Student: The target is a bacterial ParE-like toxin domain protein from a type II toxin-antitoxin system: MTDIKIWQMPAFKKAYKKLPSTHMLVVDEAIRAIVNNPSIGEEKKGDLSGVSVYKFKINHQQMLLAYEWDYENRILLALGVHENFYRDLKGKQ

The starting binder is a nanobody: EVQLVESGGGVVQPGGSLRLSCAASGFTIKDFVLYWYRQAAGIERELIASITVSGRTIYVDSVKGRFTISRDNSENTMYLQMNSLRAEDTGLYYCTAWDWDIDNDVSDAREYWGQGTLVTVSS

This is the structural model for those sequences.
């Protein structure tokens, strides 16, 4: 059985730690979903090629979790809301 | 053999209390984030509470103030104290252990699940 490793990049860690506690539970579920089925997110093109984005809701607000993956790894890149997420993921303008 | 075994479920009247236990064998819980889930018939499992490695507790709003998650690393056991039970709390309760932790840069993503213990809240 191949062990899967979860890696956490600084932007993801920073965003996660700013969440209200109950939102952390929902994000934990999103991470678990990505670990178990990494195809759940939408694969991006262009500047974000190789990045997948999983969209999910906390209450009525859409959240986005950007990650990369292969057979043995899930690399959590960023977490945010729709309006600022893609701008921040591309490295801020 | 790695196992999580829940116990303490049963039938209780509205307003009553139950204490669930989740005993681990084959691994030590001290390095794991621990969770309680519940599942009512015909509905997806709901994550209701977690307790981190450091002992920080988190609850969903529907159980906050009524349920208390705790861990006893020396007994390798987690607990869920359920007070002021309501009919909507009826369901199958699962414990899980997951060694993902925000404080680590890398985790092995090992996840263990129990088989569940039934809680029925009815007159």
């Amino acid at each position: 059985m191949t062990d899967i490793k979860i890696w956490q990049m600084p932007a993801f860690k920073k965003a996660y730690k700013k969440l209200p506690s109950t939102h952390m539970l929902v994000v934990d579920e999103a991470i678990r979903a990505i670990v178990n089925n990494p195809s759940i997110g939408e694969e991006k093109k262009g500047d974000l090629s190789g990045v997948s984005v999983y969209k999910f809701k906390i209450n009525h607000q859409q959240m986005l979790l950007a990650y990369e993956w292969d057979y043995e790894n899930r690399i959590l890149l960023a977490l945010g809301v729709h309006e600022n997420f893609y701008r921040d993921l591309k490295g801020k303008q | 053999e790695v196992q999580l075994v829940e116990s303490g479920g049963g039938v209780v009247q509205p307003g009553g209390s139950l204490r669930l236990s989740c005993a681990a064998s084959g691994f030590t819980i001290k390095d794991f984030v621990l969770y309680w889930y519940r599942q009512a018939a015909g509905i997806e499992r709901e994550l209701i509470a977690s307790i981190t490695v450091s002992g920080r507790t988190i609850y969903v709003d529907s159980v906050k103030g009524r349920f208390t998650i705790s861990r006893d690393n020396s007994e390798n056991t987690m607990y869920l104290q359920m007070n002021s039970l309501r009919a909507e709390d009826t369901g199958l309760y699962y414990c899980t252990a997951w060694d993902w932790d925000i404080d680590n840069d890398v985790s092995d993503a090992r996840e263990y699940w129990g088989q569940g213990t039934l809680v029925t809240v009815s007159s």

How does it sit on the target?

Tutor: Mostly through CDR3, with positions numbered sequentially along each chain. Binder W98 and W100 cover a patch around target I31, and binder I102 lies against target F12, K13, Y16 and K17. Binder D105 and S107 pair backbone to backbone with the target's strand at Q8 and I6. Binder D103, D105, D108 and E111 form salt bridges with target K17, K13, K5 and R32, respectively. Outside CDR3, binder Y35, Y37, L47, R56 and I58 meet the target helix spanning S21 to R32.

All structures and binding effects here are computed, not measured.

Student: For the first trial, tell me whether Y35->P + I58->F + S107->W + A109->I affects binding.

Tutor: It seems to: predicted binding weakens greatly. No reliable pose emerges, so the cause is uncertain. Proline cannot keep binder Y35's hydrogen bond to target D28, and the larger side chains may crowd the target's helix and strand.

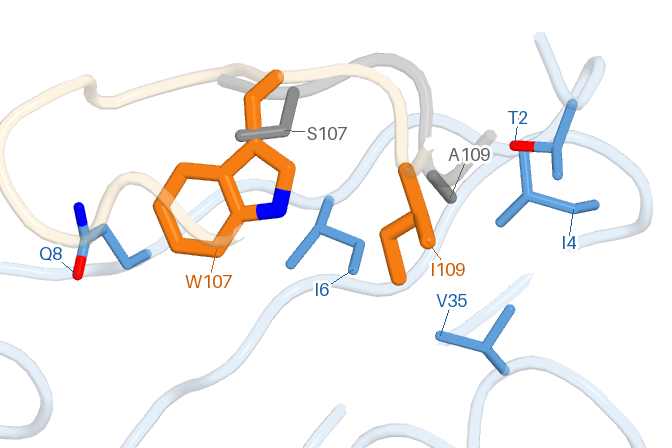
A109->I and S107->W near target I4, I6, Q8 and V35, with old side chains gray, new ones orange and target residues blue. Here and below, any dashes link polar atoms that lie close in one sampled model; a bond that most other predictions lack is treated as absent in the text.

Student: If the Y35->R variant were made, would it lose grip?

Tutor: No, its predicted grip stays about the same. Arginine trades the contacts with target D28 for a salt bridge to target E29, but sits near the target's positive R32. Gains and costs may cancel.

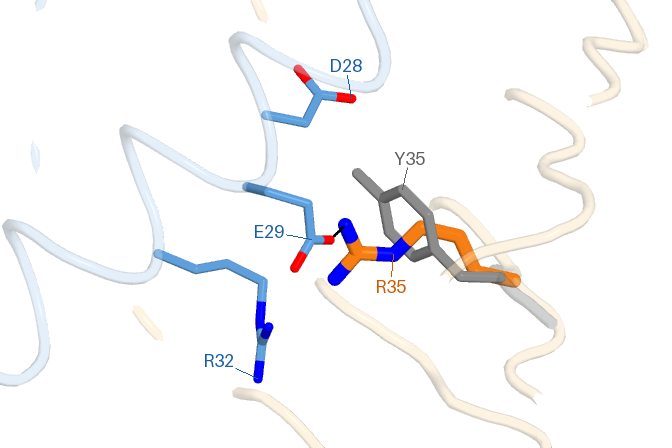
Y35->R beside target D28, E29 and R32.

Student: Tighter or looser binding after D108->A?

Tutor: Neither, really, in the prediction. The salt bridge to target K5 disappears, and alanine only grazes target D3 and I4. That bridge apparently adds little, as is common where water competes for charged groups.

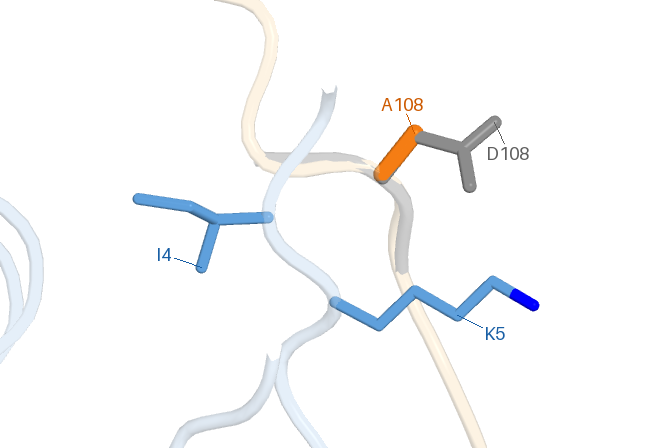
D108->A beside target I4 and K5.

Student: Does R56->K make this a weaker binder?

Tutor: No, predicted binding is essentially unchanged. Lysine keeps the charge in CDR2 but loses the hydrogen bond to target S21, suggesting that bond is dispensable.

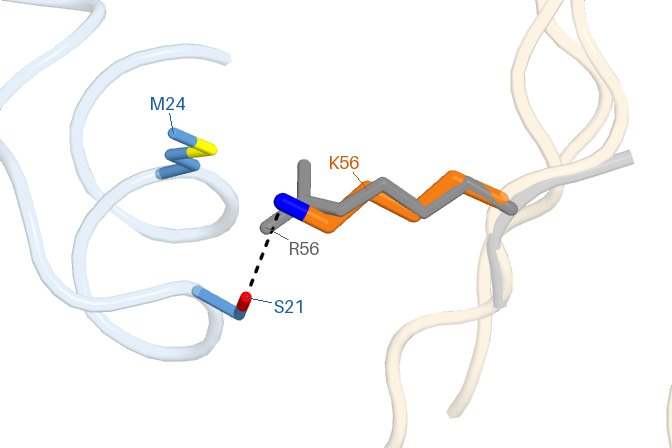
R56->K beside target S21 and M24.

Student: Is binding better after R56->M + Y59->Q + D103->W + E111->K, or not?

Tutor: Not. It's predicted to be far worse, with no dependable pose. The acids that paired with target K17 and R32 are gone, and the new lysine could repel that arginine. The CDR2 substitutions beside the target helix may also contribute.

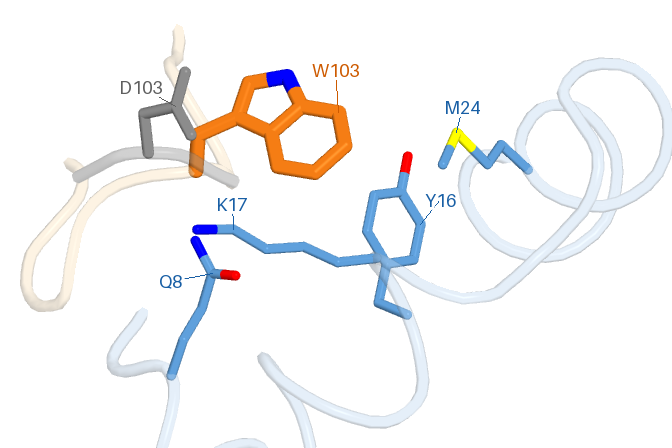
D103->W with target Q8, Y16, K17 and M24.

Student: Tell me whether Y35->E + R56->W + W98->A + D103->L affects binding.

Tutor: It seems to: computed binding drops sharply, and the binder cannot be placed with confidence. Alanine removes the ring that covered target D28, I31 and R32, glutamate may repel target D28, and leucine cannot bridge to target K17. Any of these could matter.

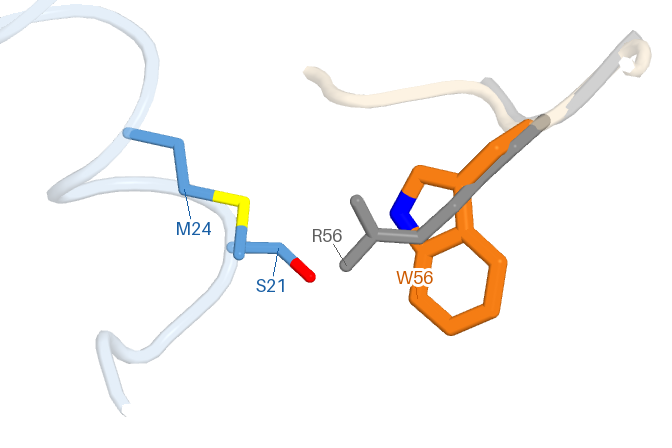
R56->W near target S21 and M24, with the variant laid onto the earlier design's pose.

Student: Would an I58->V + D101->H + D103->R + S107->I variant lose grip?

Tutor: Yes, its modelled grip loosens greatly, leaving no trustworthy pose. Arginine puts a positive charge where an acid met target K17, and valine offers less surface to target M24 and L25. These are plausible costs, but neither is isolated.

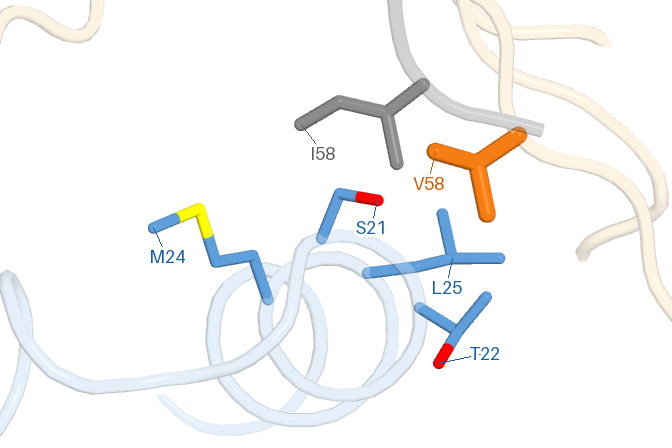
I58->V beside target S21, T22, M24 and L25.

Student: Tighter or looser after R56->M + N104->D + D105->S + V106->L?

Tutor: Looser, by the prediction. Binder positions 104 and 105 keep their backbone bonds to target Q8, and leucine still rests on target K5 and W7. Methionine drops the bond to target S21, and serine loses the salt bridge to target K13. That bridge is a reasonable suspect, though unproven.

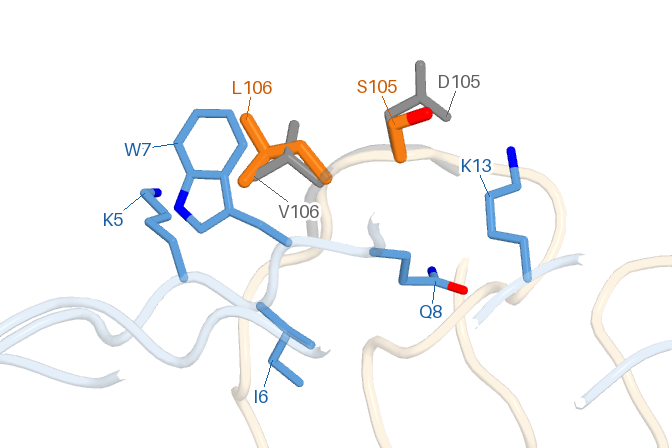
D105->S and V106->L along target K5, I6, W7, Q8 and K13.

Student: Is binding better after E111->D, or not?

Tutor: Better, yes, as computed. The shorter acid keeps the salt bridge to target R32 but stops lying against it, and binder T96 gains a hydrogen bond to that arginine. Shortening may let the arginine settle between both partners. This becomes the working design.

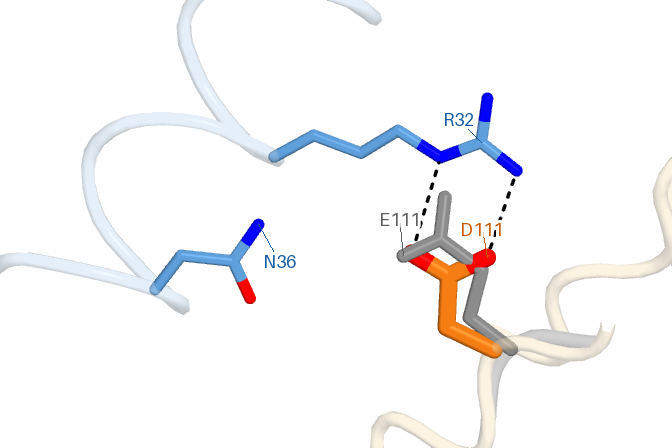
E111->D beside target R32 and N36.

Student: Does W100->F + V106->P + S107->T + D111->E make it a weaker binder?

Tutor: Yes, it is predicted to be much weaker. Phenylalanine still contacts target I6 and I31, but lacks tryptophan's ring NH and loses the hydrogen bond to target Q8. Proline gives up contact with target K5, and glutamate reverses the previous substitution. Their shares cannot be separated.

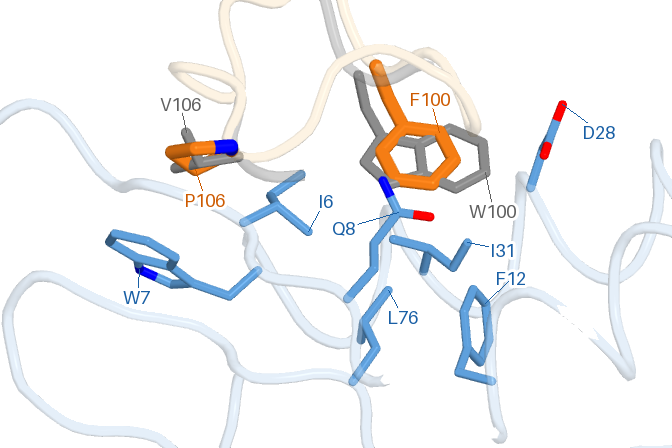
W100->F and V106->P among target I6, W7, Q8, I31 and L76.

Student: Tell me whether I102->P affects binding.

Tutor: It doesn't appear to in the prediction. Proline keeps contact with target Y16 and the backbone bond to target Q8, but leaves target F12, K13 and K17. New hydrogen bonds, from binder W100 to target D28 and binder D103 to target K13, may compensate. The working design keeps isoleucine.

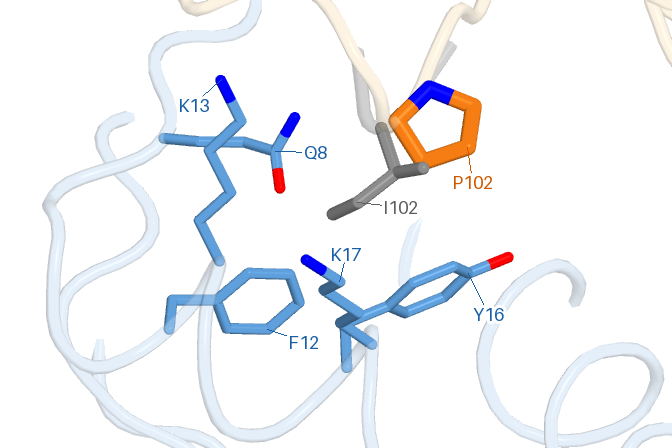
I102->P beside target Q8, F12, K13, Y16 and K17.

Student: If the D101->P variant were made, would it lose grip?

Tutor: Yes, its expected grip loosens greatly. The backbone hydrogen bond to target Q8 goes, as do those that binder W100 and I102 made to the same residue. Proline has no backbone NH and restricts the chain's angles, so here it probably distorts the loop.

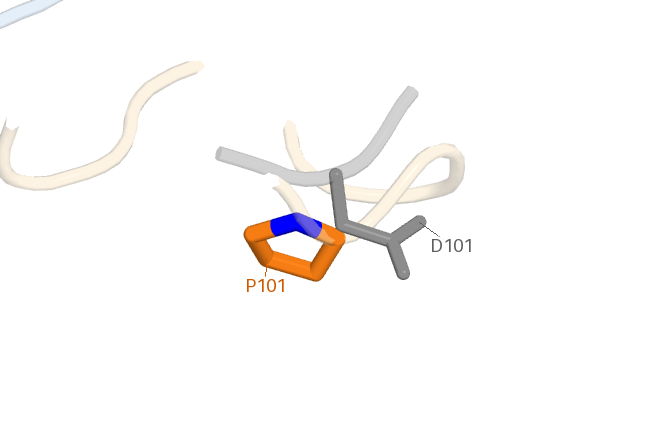
D101->P, with no target residue close enough to be drawn.

Student: Tighter or looser after Y35->N + W98->D + I102->H + D105->N?

Tutor: Far looser, as modelled, and in a different pose. Binder N35 now meets target P10, binder D98 pairs with target K13, and the other two make no lasting contact. Replacing a ring with a charge beside target I6 and I31 may disfavor the original placement.

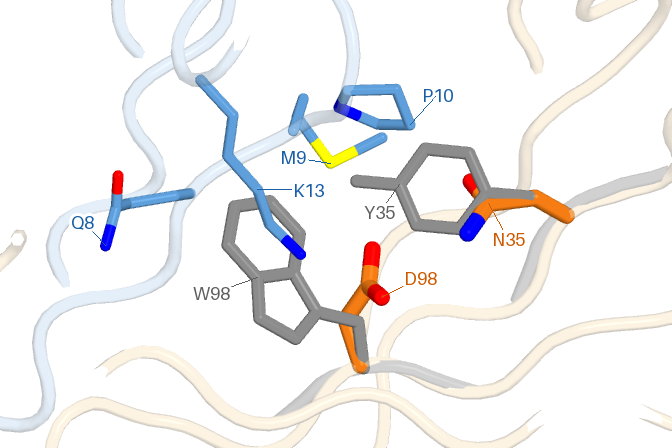
W98->D and Y35->N near target Q8, M9, P10 and K13, with the old binder laid onto the new pose.

Student: Does W98->F make this a weaker binder?

Tutor: No, a stronger one, by the prediction. The smaller ring keeps target I6, I31 and R32, leaves target D28 and reaches target V35, which binder A109 now also touches. A purely hydrocarbon ring seems to suit this largely nonpolar patch. It joins E111->D in the working design.

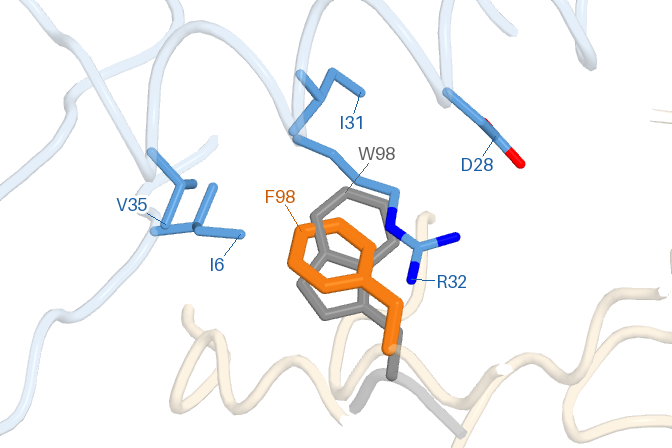
W98->F among target I6, D28, I31, R32 and V35.

Student: Is binding better after V33->T + R56->K + I102->P + D108->N, or not?

Tutor: Better, yes, in the prediction. Threonine in CDR1 brushes target D28, lysine skims target S21 and M24, and asparagine replaces the salt bridge to target K5 with a hydrogen bond. With proline present, binder W100 again bonds to target D28, and binder D103 to target K13. R56->K and I102->P were each neutral alone in earlier designs, so no single substitution earns the credit. All four carry forward.

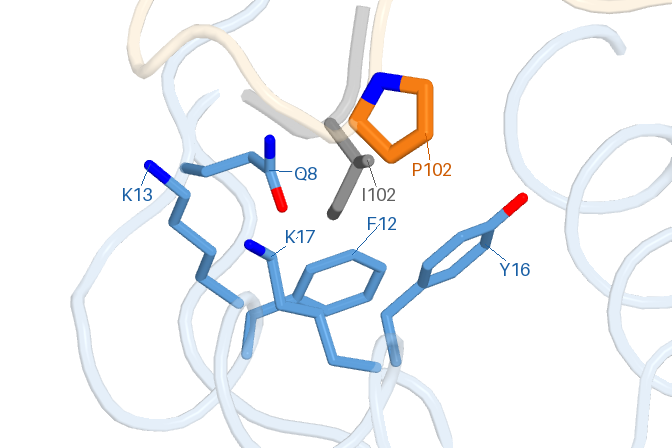
I102->P with target Q8, F12, K13, Y16 and K17.

Student: Tell me whether Y35->L + F98->M + W100->Q + A109->I affects binding.

Tutor: It seems to: predicted binding weakens severely, and no convincing pose remains. Three aromatic rings that covered target I6, Y16, D28, I31 and R32 vanish together, which probably dismantles the central packing.

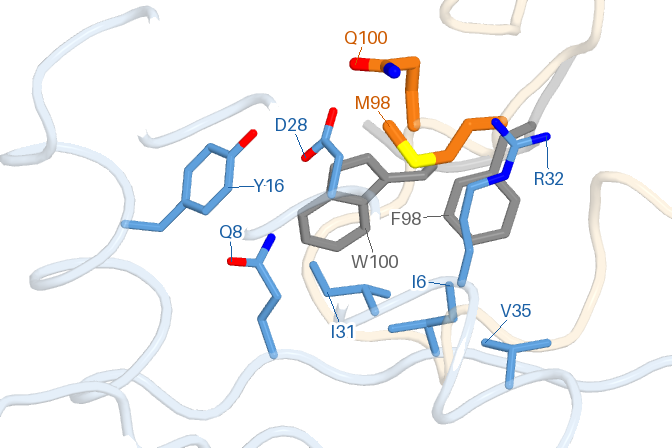
W100->Q and F98->M near target I6, Y16, D28, I31 and R32, with the variant laid onto the earlier design's pose.

Student: Would an N108->M variant lose grip?

Tutor: No, its computed grip stays about the same. Methionine exchanges the hydrogen bond to target K5 for packing against target D3 and K5. As with alanine earlier, the position seems tolerant. The working design keeps asparagine.

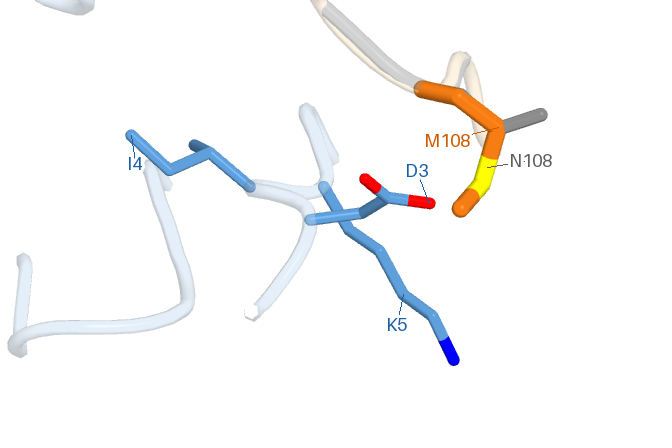
N108->M beside target D3, I4 and K5.

Student: Which design comes out best overall?

Tutor: The one carrying V33->T + R56->K + W98->F + I102->P + D108->N + E111->D. It has a confidently modelled interface and is predicted to bind far better than the start: EVQLVESGGGVVQPGGSLRLSCAASGFTIKDFTLYWYRQAAGIERELIASITVSGKTIYVDSVKGRFTISRDNSENTMYLQMNSLRAEDTGLYYCTAFDWDPDNDVSNARDYWGQGTLVTVSS

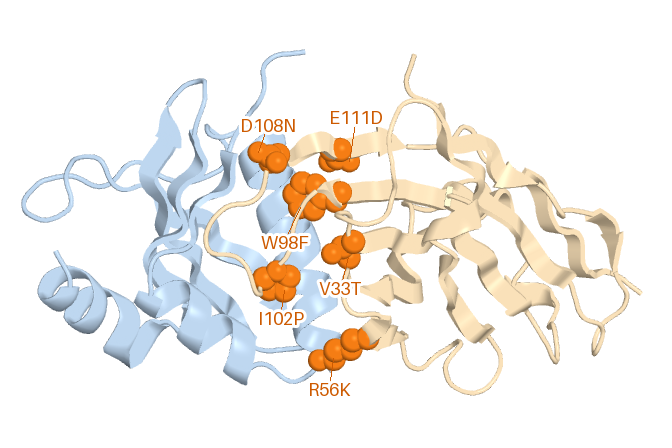
The final complex, with the target pale blue, the binder pale orange and side chains that differ from the start as orange spheres.

Student: What does this target want from a binder?

Tutor: The predictions favor an aromatic core over target I6 and I31. Phenylalanine does better than tryptophan at binder position 98, while tryptophan at 100, only ever replaced alongside other residues, supplies both packing and a hydrogen bond. They also favor a short acid at binder position 111, which holds target R32 together with binder T96.

Around that core, the favored designs keep the binder's backbone at 105 and 107 paired with the target strand, an acid at 105 facing target K13, and nonpolar binder L47, I58, V106 and A109. Binder positions 56 and 108 look permissive, and 102 accepts proline.

The predictions argue against proline at binder position 101. Less certainly, because those substitutions came in groups, they also disfavor stripping out the central rings or facing target K17 and R32 with positive charges from binder positions 103 and 111.